Side-chain replacements in a nanobody modelled against a bacterial cupredoxin

The starting design was a nanobody (VHH) that sat against the loops of its target, a bacterial copper-binding protein of the cupredoxin family. All structures and effects on binding described here were computed, not measured. Residues are numbered sequentially along each chain, not by an antibody scheme.

Target sequence: MAHEMTSEVKIDNFSFSPATLQIKAGTKVTWTNADDIPHTVVSDDKIFKSKALDTDEKFSFTFDKPGTYPYFCSLHPKMTAKVVVQ

Starting nanobody: QVQLQESGGGLVQPGGSLRLSCAASGSISNVAAVGWYRQAPGKQREPVAISFSTGYLYYAEPVKGRFTISRDNAQNKVYLQMNSLKPEDTAVYYCWLADEYTKEQSWGQGTQVTVSS

Computed backbone of the complex, before any changes:
Amino acid sequence: MAHEMTSEVKIDNFSFSPATLQIKAGTKVTWTNADDIPHTVVSDDKIFKSKALDTDEKFSFTFDKPGTYPYFCSLHPKMTAKVVVQ
Amino acid sequence: QVQLQESGGGLVQPGGSLRLSCAASGSISNVAAVGWYRQAPGKQREPVAISFSTGYLYYAEPVKGRFTISRDNAQNKVYLQMNSLKPEDTAVYYCWLADEYTKEQSWGQGTQVTVSS
Repeated sequence: MAHEMTSEVKIDNFSFSPATLQIKAGTKVTWTNADDIPHTVVSDDKIFKSKALDTDEKFSFTFDKPGTYPYFCSLHPKMTAKVVVQ
Repeated sequence: QVQLQESGGGLVQPGGSLRLSCAASGSISNVAAVGWYRQAPGKQREPVAISFSTGYLYYAEPVKGRFTISRDNAQNKVYLQMNSLKPEDTAVYYCWLADEYTKEQSWGQGTQVTVSS
């Protein structure tokens, strides 16, 4: 039963859901593209960068340091979100 | 509300070429993405070629190297050049866009492309 903390973000309809994800340090976050066109997950601060994710593809990153991590889709830069790590 | 109207579909032999055109009733400068989907009989509608506001171009794997999307923002038109056509490309082709701000999607009525000898 002991295993790593995880949380999920869904990519659909040009949006990240949730747009603000609140997690504890040490959480592995997985993005899944549920849209039928590609999207990316790219850190504003260059801490993480996915390849283009086709439908159903996933990208994961583990957040070890408290802080606020804004990110966007580089294919649609107005498609933005953030992870808040405590 | 942007209206989309396709043209250029038809019957063509394998190995042939067609050029689809899509006329938009308003500006396409404010779109997140614009492009083409297709739906073959008995199959789900699928993306074919998408032009993103950033200049990124997406092509579905089966059409890479054969299809080319382009657009003319001044005339509010989107094109799909289809070369080396195969029977598997037979489908209704739909022009599609997503609004950058509202994320609302608009669809054309579709144009039939039939590739058959």

The binder's CDR2 lay across target Ile37, Pro38 and Leu75 to Pro77. Its CDR1 and CDR3 gathered around target Phe14, with CDR3 also reaching Lys78, while framework Tyr37 hydrogen-bonded to target Asp36. Each step altered the incumbent, the best design so far, and was compared with it. Replacements always refer to the binder.

Step 1 combined Ala98→Val, Tyr101→Ser and Lys103→Tyr in CDR3. Ala98 and Lys103 had rested against target Phe14, the lysine also hydrogen-bonding to its backbone, while Tyr101 had no stable partner. For these replacements, the model expected binding to fall. The variant could not be placed reliably, leaving no contacts to explain the result.

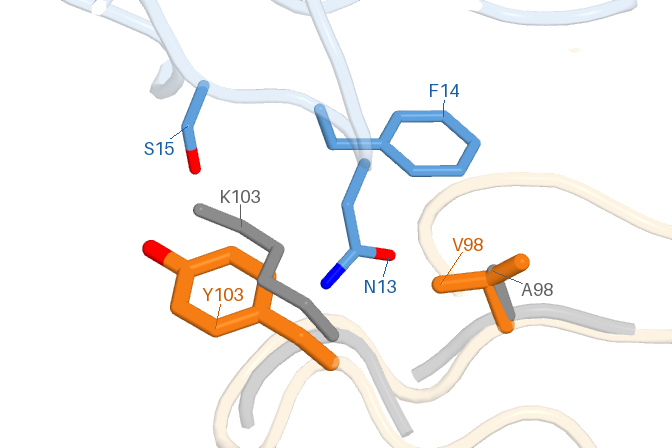
Lys103→Tyr and Ala98→Val overlaid on the earlier pose near target Asn13, Phe14 and Ser15, with old side chains gray, new ones orange and target residues blue. The close-ups each come from a single predicted structure, whose polar contacts are dashed; the discussion ignores those that don't recur across predictions.

Step 2 made the single replacement Glu100→Tyr, where the glutamate had lain against target Lys78. As a result, predicted affinity decreased. The binding geometry became uncertain, so the cause remained unclear, and the starting design was retained.

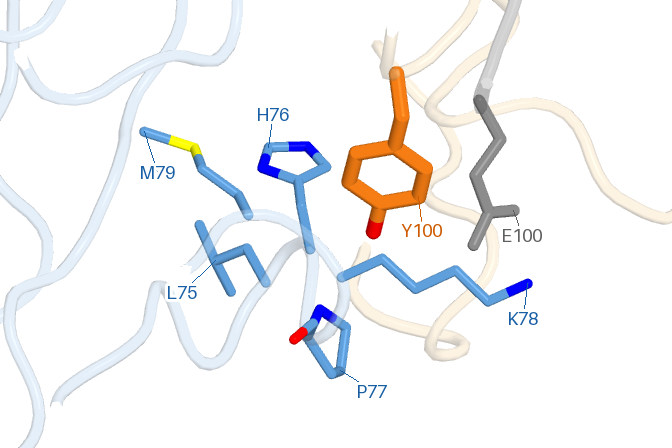
Glu100→Tyr overlaid on the earlier pose beside target residues Leu75 to Met79.

Step 3 introduced Thr54→Val, Tyr58→His and Gln105→Arg. Thr54 had contacted target Leu75 and Pro77 and hydrogen-bonded to the Leu75 backbone, Tyr58 had covered Pro38, and Gln105 had grazed Asn13. With these replacements, engagement with the target was predicted to be enhanced, and the variant became the incumbent. Val54 and His58 kept the nonpolar contacts, although valine gave up the hydrogen bond. Arg105 hydrogen-bonded to target Asn13 and formed salt bridges with Asp35 and Asp36. A long cation meeting this acidic pair was a plausible source of the gain, but it was not tested alone.

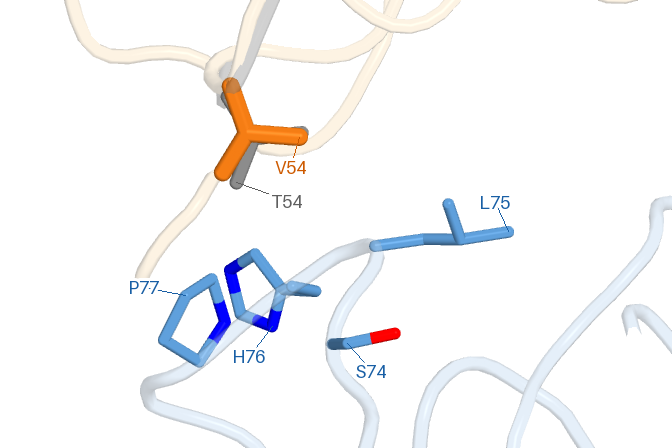
Thr54→Val beside target Ser74, Leu75, His76 and Pro77.

Step 4 comprised Ala32→Val, Ser53→Asn and Arg105→Lys. Ala32 had touched target Phe14, Ser53 had no regular contact, and Arg105 had held Asn13, Asp35 and Asp36. The model expected binding to fall. Val32 additionally reached target His76, and Asn53 remained unengaged. Lys105 kept the salt bridges and touched Phe14 but lost the bond to Asn13, while binder Tyr37 shifted its bond to the Asp36 backbone. Arginine's broader hydrogen-bonding group may therefore have offered more than charge.

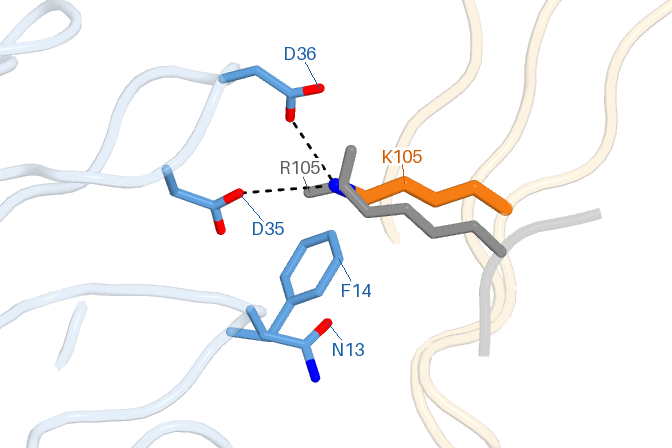
Arg105→Lys among target Asn13, Phe14, Asp35 and Asp36.

Step 5 brought together His58→Tyr, Asp99→Phe and Lys103→Asp. His58 had met target Pro38 and Lys103 had met Phe14, whereas Asp99 had no lasting partner. As a result of these replacements, computed affinity decreased sharply. No dependable arrangement of the complex emerged, and the loss could not be assigned to one position.

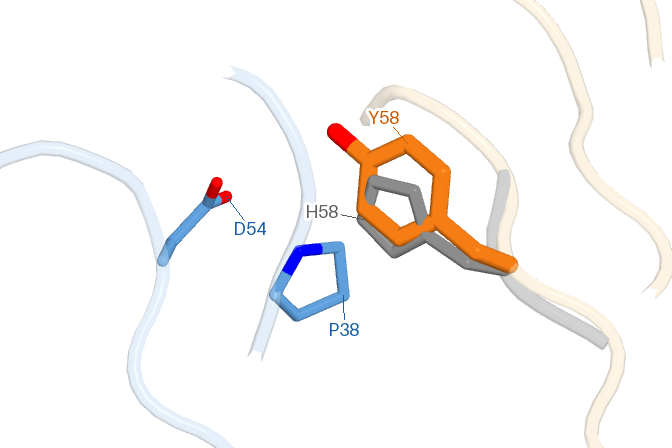
His58→Tyr overlaid on the earlier pose near target Pro38 and Asp54.

Step 6 paired Lys103→Tyr with Arg105→Gly, altering the residues that had contacted target Phe14 and the Asn13, Asp35 and Asp36 cluster, respectively. If the binder took on this pair, its engagement would likely be impaired, according to the prediction. The modelled placement was unreliable, but glycine has no side chain to sustain salt bridges, a probable cost.

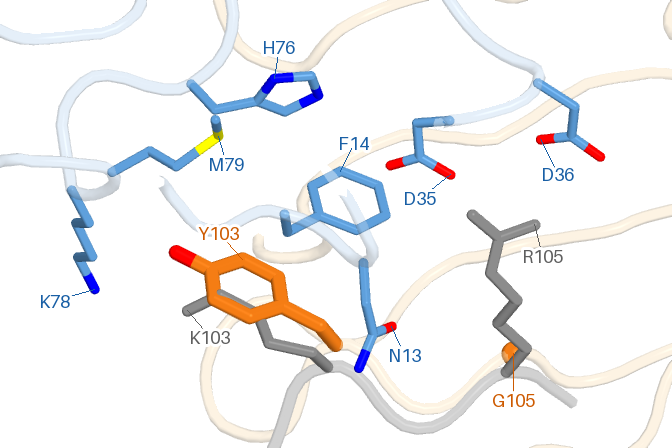
Lys103→Tyr and Arg105→Gly near target Asn13, Phe14, Asp35, Asp36, His76 and Lys78.

Step 7 made Phe52→Leu and Glu100→Leu. Phe52 had spanned target Ile37, Pro38 and Leu75, and Glu100 had formed a salt bridge with Lys78. For this pair, the model expected binding to fall. Leu52 reached only Leu75, and Leu100 found no stable partner. New contacts from binder Tyr56 to target Ala52 and binder His58 to target Asp54 apparently did not compensate. Leucine seemed too small to bridge the loops as the ring had.

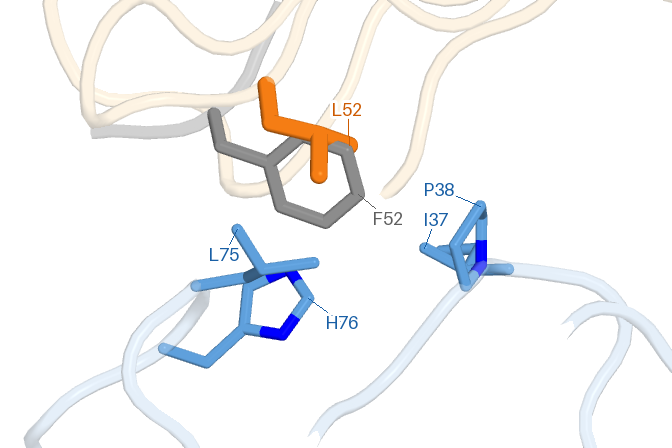
Phe52→Leu facing target Ile37, Pro38, Leu75 and His76.

Step 8 applied Ala98→Val, Tyr101→Ser and Lys103→Tyr again, now to the step 3 incumbent. Ala98 and Lys103 had flanked target Phe14, and Tyr101 had brushed Lys78. As a result, predicted affinity increased, and the replacements were carried forward. Val98 and Tyr103 both lay against Phe14, plausibly giving its ring more nonpolar surface, while Ser101 was unengaged. Binder Ile50 moved from target Ile37 to Pro38, Tyr37 bonded to the Asp36 backbone, and His58 bonded to target Asp54. The contrast with step 1 suggested that these replacements needed an interface already steadied by step 3.

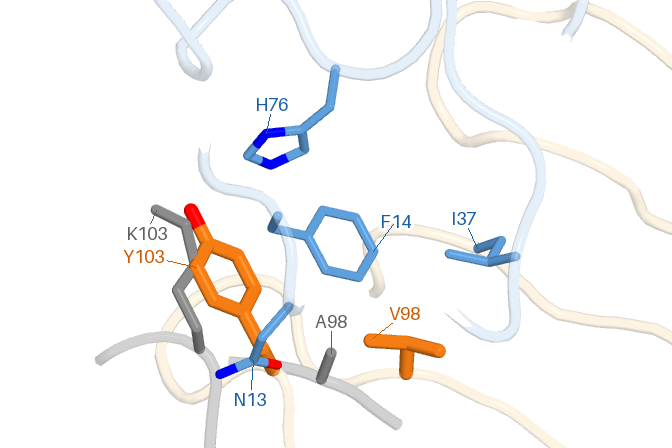
Lys103→Tyr and Ala98→Val near target Asn13, Phe14, Ile37 and His76.

Step 9 combined Val54→Thr, Tyr56→Phe and Tyr103→Asp. Val54 had contacted target Leu75 and Pro77, Tyr56 had contacted Ala52 and Leu75, and Tyr103 had adjoined Phe14. With these replacements, engagement was predicted to be severely impaired. Thr54 kept its neighbours, Phe56 lost Ala52, and Asp103 still touched Phe14 while forming a salt bridge with target Lys78. That bridge may have been poor recompense for placing a carboxylate against a hydrophobic ring.

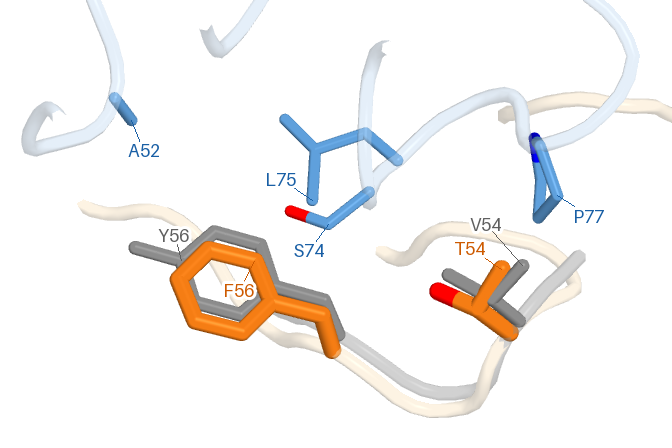
Val54→Thr and Tyr56→Phe beside target Ala52, Ser74, Leu75 and Pro77.

Step 10 made Asn30→Gly in CDR1, where the asparagine had no consistent contact. The model expected binding to hold roughly level, and the incumbent stayed. Gly30 was equally detached, which probably explained the indifference, although binder Glu100 regained its salt bridge with target Lys78.

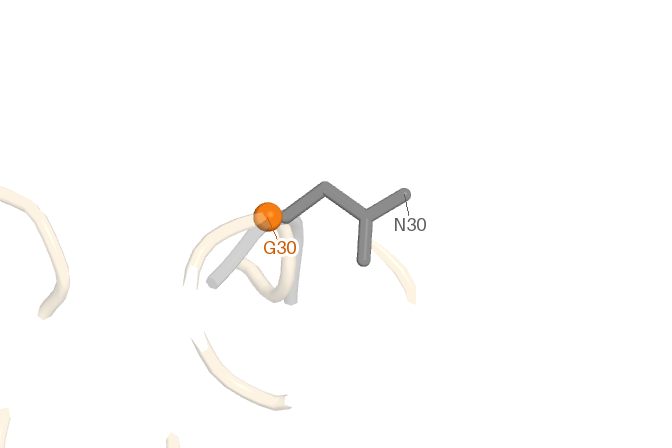
Asn30→Gly, with no target residue close enough to be drawn.

Step 11 restored two starting residues through Tyr103→Lys and Arg105→Gln. Both outgoing side chains had touched target Phe14, and the arginine had also held Asn13, Asp35 and Asp36. As a result, computed affinity decreased. Lys103 still met Phe14, but Gln105 only skimmed Asn13. Binder Tyr37 and Pro47 returned to target Asp36, while the Ile50 contact with Pro38 and the His58 bond to Asp54 disappeared. Loss of the salt bridges probably contributed.

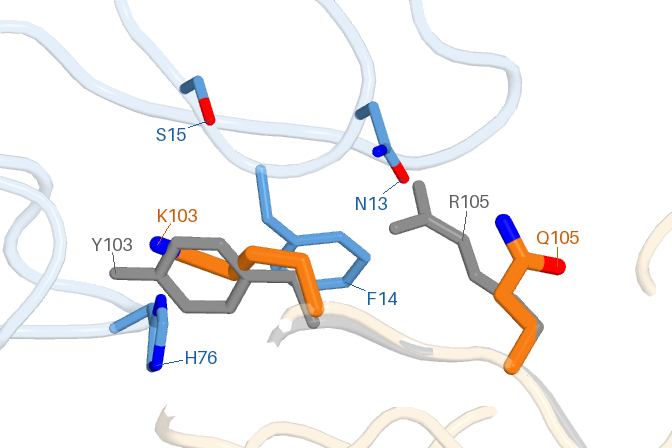
Arg105→Gln and Tyr103→Lys near target Asn13, Phe14, Ser15 and His76, with the old binder overlaid on the new pose.

Step 12 introduced Phe52→Leu, Val98→Gly and Tyr103→Ile. Phe52 had covered target Ile37, Pro38 and Leu75, and the other two had bordered Phe14. If the binder took on all three, its modelled engagement would likely be greatly impaired. No trustworthy complex was obtained. Each side chain became smaller, which may have thinned both hydrophobic contact areas at once.

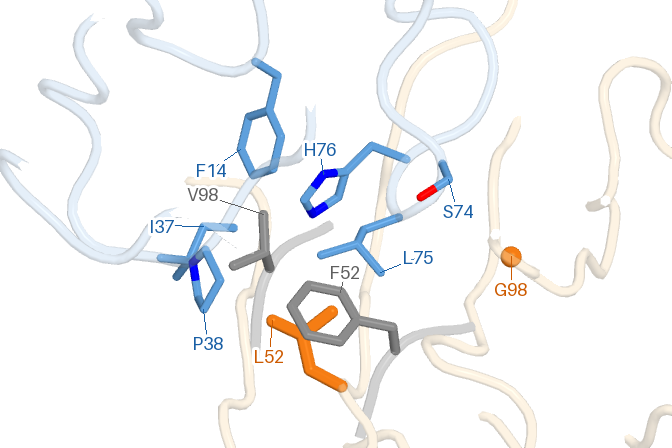
Phe52→Leu and Val98→Gly near target Phe14, Ile37, Pro38, Leu75 and His76.

Step 13 comprised Val54→Ile, Glu100→Gln and Tyr103→Gln. Val54 had lain against target Leu75 and Pro77, Glu100 had only just reached Lys78, and Tyr103 had met Phe14. For these replacements, the model expected binding to fall. Ile54 and Gln103 kept the same partners, and Gln100 had none. The contacts explained little, although polar glutamine may have suited Phe14 less well than an aromatic ring.

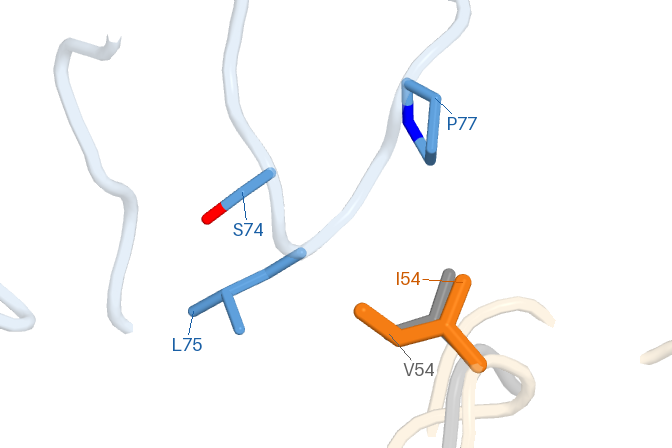
Val54→Ile beside target Ser74, Leu75 and Pro77.

Step 14 made Phe52→Leu, Val54→Ala and Tyr56→Phe in CDR2. All three original residues had touched target Leu75, with Phe52 also reaching Ile37 and Pro38, Val54 reaching Pro77, and Tyr56 reaching Ala52. As a result, predicted affinity decreased. Leu52 and Phe56 retained only Leu75, Ala54 disengaged, and binder Arg105 left Phe14. New hydrogen bonds from binder Ala32 to target His76 and binder Ser53 to the Leu75 backbone apparently could not offset the lost packing.

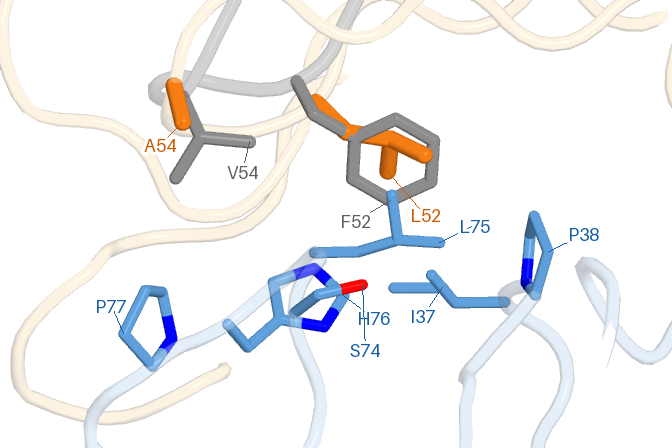
Phe52→Leu and Val54→Ala facing target Ile37, Pro38 and Ser74 to Pro77.

Step 15 made the single replacement Trp96→Leu, where the tryptophan now rested against target Ile37. With this replacement, engagement was predicted to be enhanced, and the variant became the incumbent. Leu96 made only glancing contact with Ile37, so added contact did not explain the gain. The bulky indole may have hindered the seating of neighbouring residues.

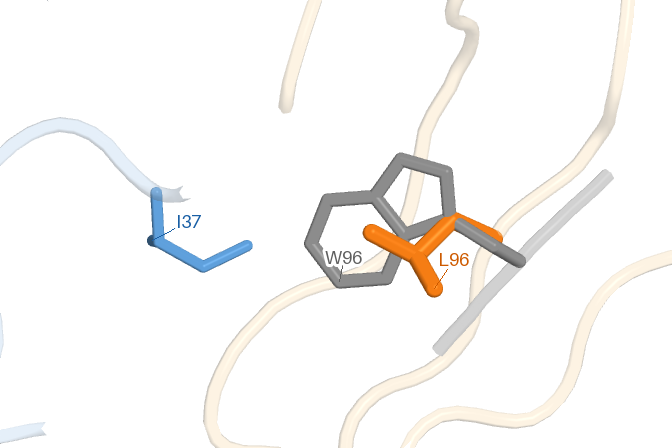
Trp96→Leu beside target Ile37.

Step 16 combined Tyr56→Arg, His58→Val and Arg105→Thr. Tyr56 had contacted target Ala52 and Leu75, His58 had contacted Pro38 and bonded to Asp54, and Arg105 had engaged Asn13, Phe14, Asp35 and Asp36. The model expected binding to fall steeply. The variant had no well-defined position on the target. Valine could not supply the histidine's hydrogen bond, nor threonine the arginine's charge, and both losses probably counted.

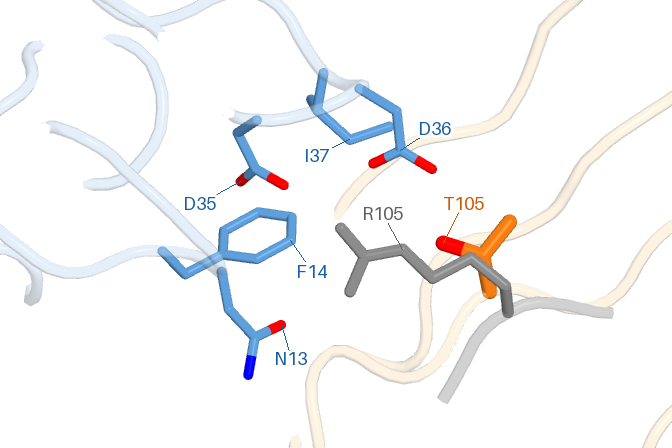
Arg105→Thr overlaid on the earlier pose near target Asn13, Phe14, Asp35, Asp36 and Ile37.

Step 17 paired Val34→Met with Glu100→Tyr. Val34 had no persistent contact, and Glu100 had lightly touched target Lys78. As a result, computed affinity increased, and both replacements entered the incumbent. Met34 stayed clear of the target, while Tyr100 lay against Lys78 and the backbone of binder Ser101 hydrogen-bonded to that lysine. An aromatic face can accommodate lysine's long chain and charged tip. Because Tyr100 had fared worse in step 2, any benefit presumably depended on the intervening replacements or on Met34.

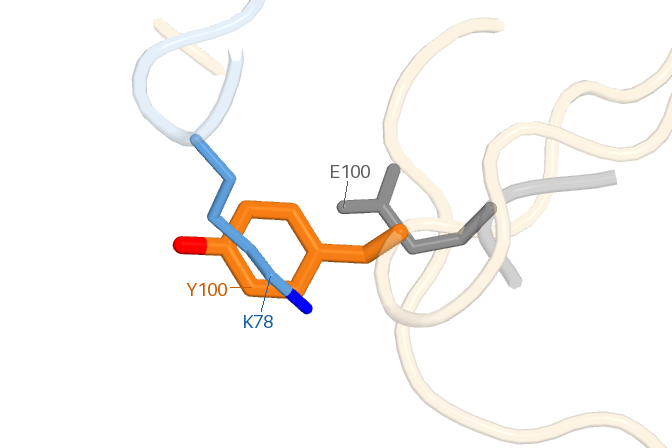
Glu100→Tyr beside target Lys78.

Step 18 made Leu96→Val and Tyr103→Phe. Leu96 had grazed target Ile37, while Tyr103 by now contacted Phe14, His76 and Lys78 and hydrogen-bonded to the backbones of the latter two. If the binder took on this pair, its predicted engagement would be strongly impaired. Val96 lost touch with the target. Phe103 kept the ring contacts but not the hydrogen bonds, and the bond from binder Ser101 to Lys78 also vanished. The missing hydroxyl was a likely cause, though Val96 may have shared responsibility.

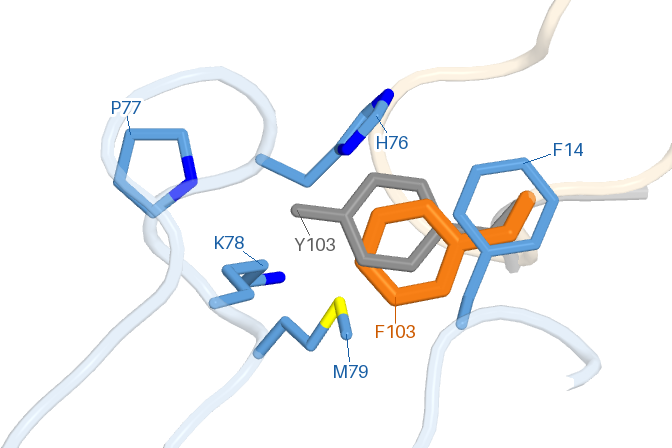
Tyr103→Phe among target Phe14, His76, Pro77, Lys78 and Met79.

The best design overall was that of step 17, with a confidently modelled interface and predicted binding far better than at the start. It carried Val34→Met, Thr54→Val, Tyr58→His, Trp96→Leu, Ala98→Val, Glu100→Tyr, Tyr101→Ser, Lys103→Tyr and Gln105→Arg.

Its sequence was: QVQLQESGGGLVQPGGSLRLSCAASGSISNVAAMGWYRQAPGKQREPVAISFSVGYLHYAEPVKGRFTISRDNAQNKVYLQMNSLKPEDTAVYYCLLVDYSTYERSWGQGTQVTVSS

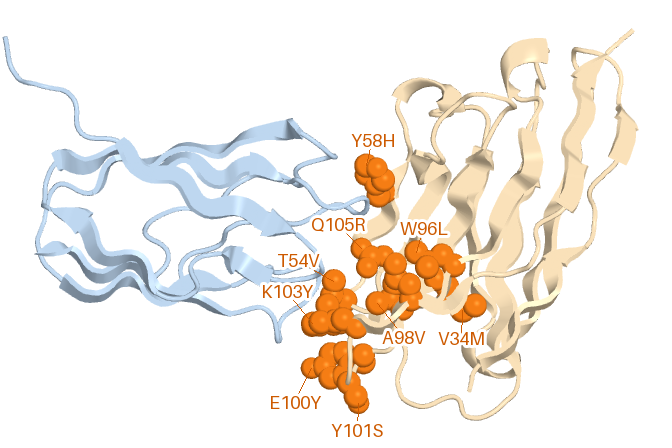
The whole final complex, with the target pale blue, the binder pale orange and side chains that differ from the start shown as orange spheres.

Taken together, the predictions favored a binder that covered two hydrophobic areas of this target and satisfied the polar groups around them. Across target Ile37, Pro38, Leu75 and Pro77, they favored binder Ile50, aromatic Phe52 and Tyr56, and compact, nonpolar Val54, with His58 bonding to target Asp54. At target Phe14, they favored Val98 and Tyr103, whose ring and hydroxyl together could also engage His76 and Lys78. Arg105 supplied charge and hydrogen bonding for target Asn13, Asp35 and Asp36, assisted by Tyr37 at the Asp36 backbone. Tyr100 suited target Lys78 only in the later background, and position 96 did better with leucine than with tryptophan. The predictions disfavored variants that shrank Phe52, gave up Arg105 or replaced Tyr103, especially with aspartate, although each of these changes was tested only alongside others.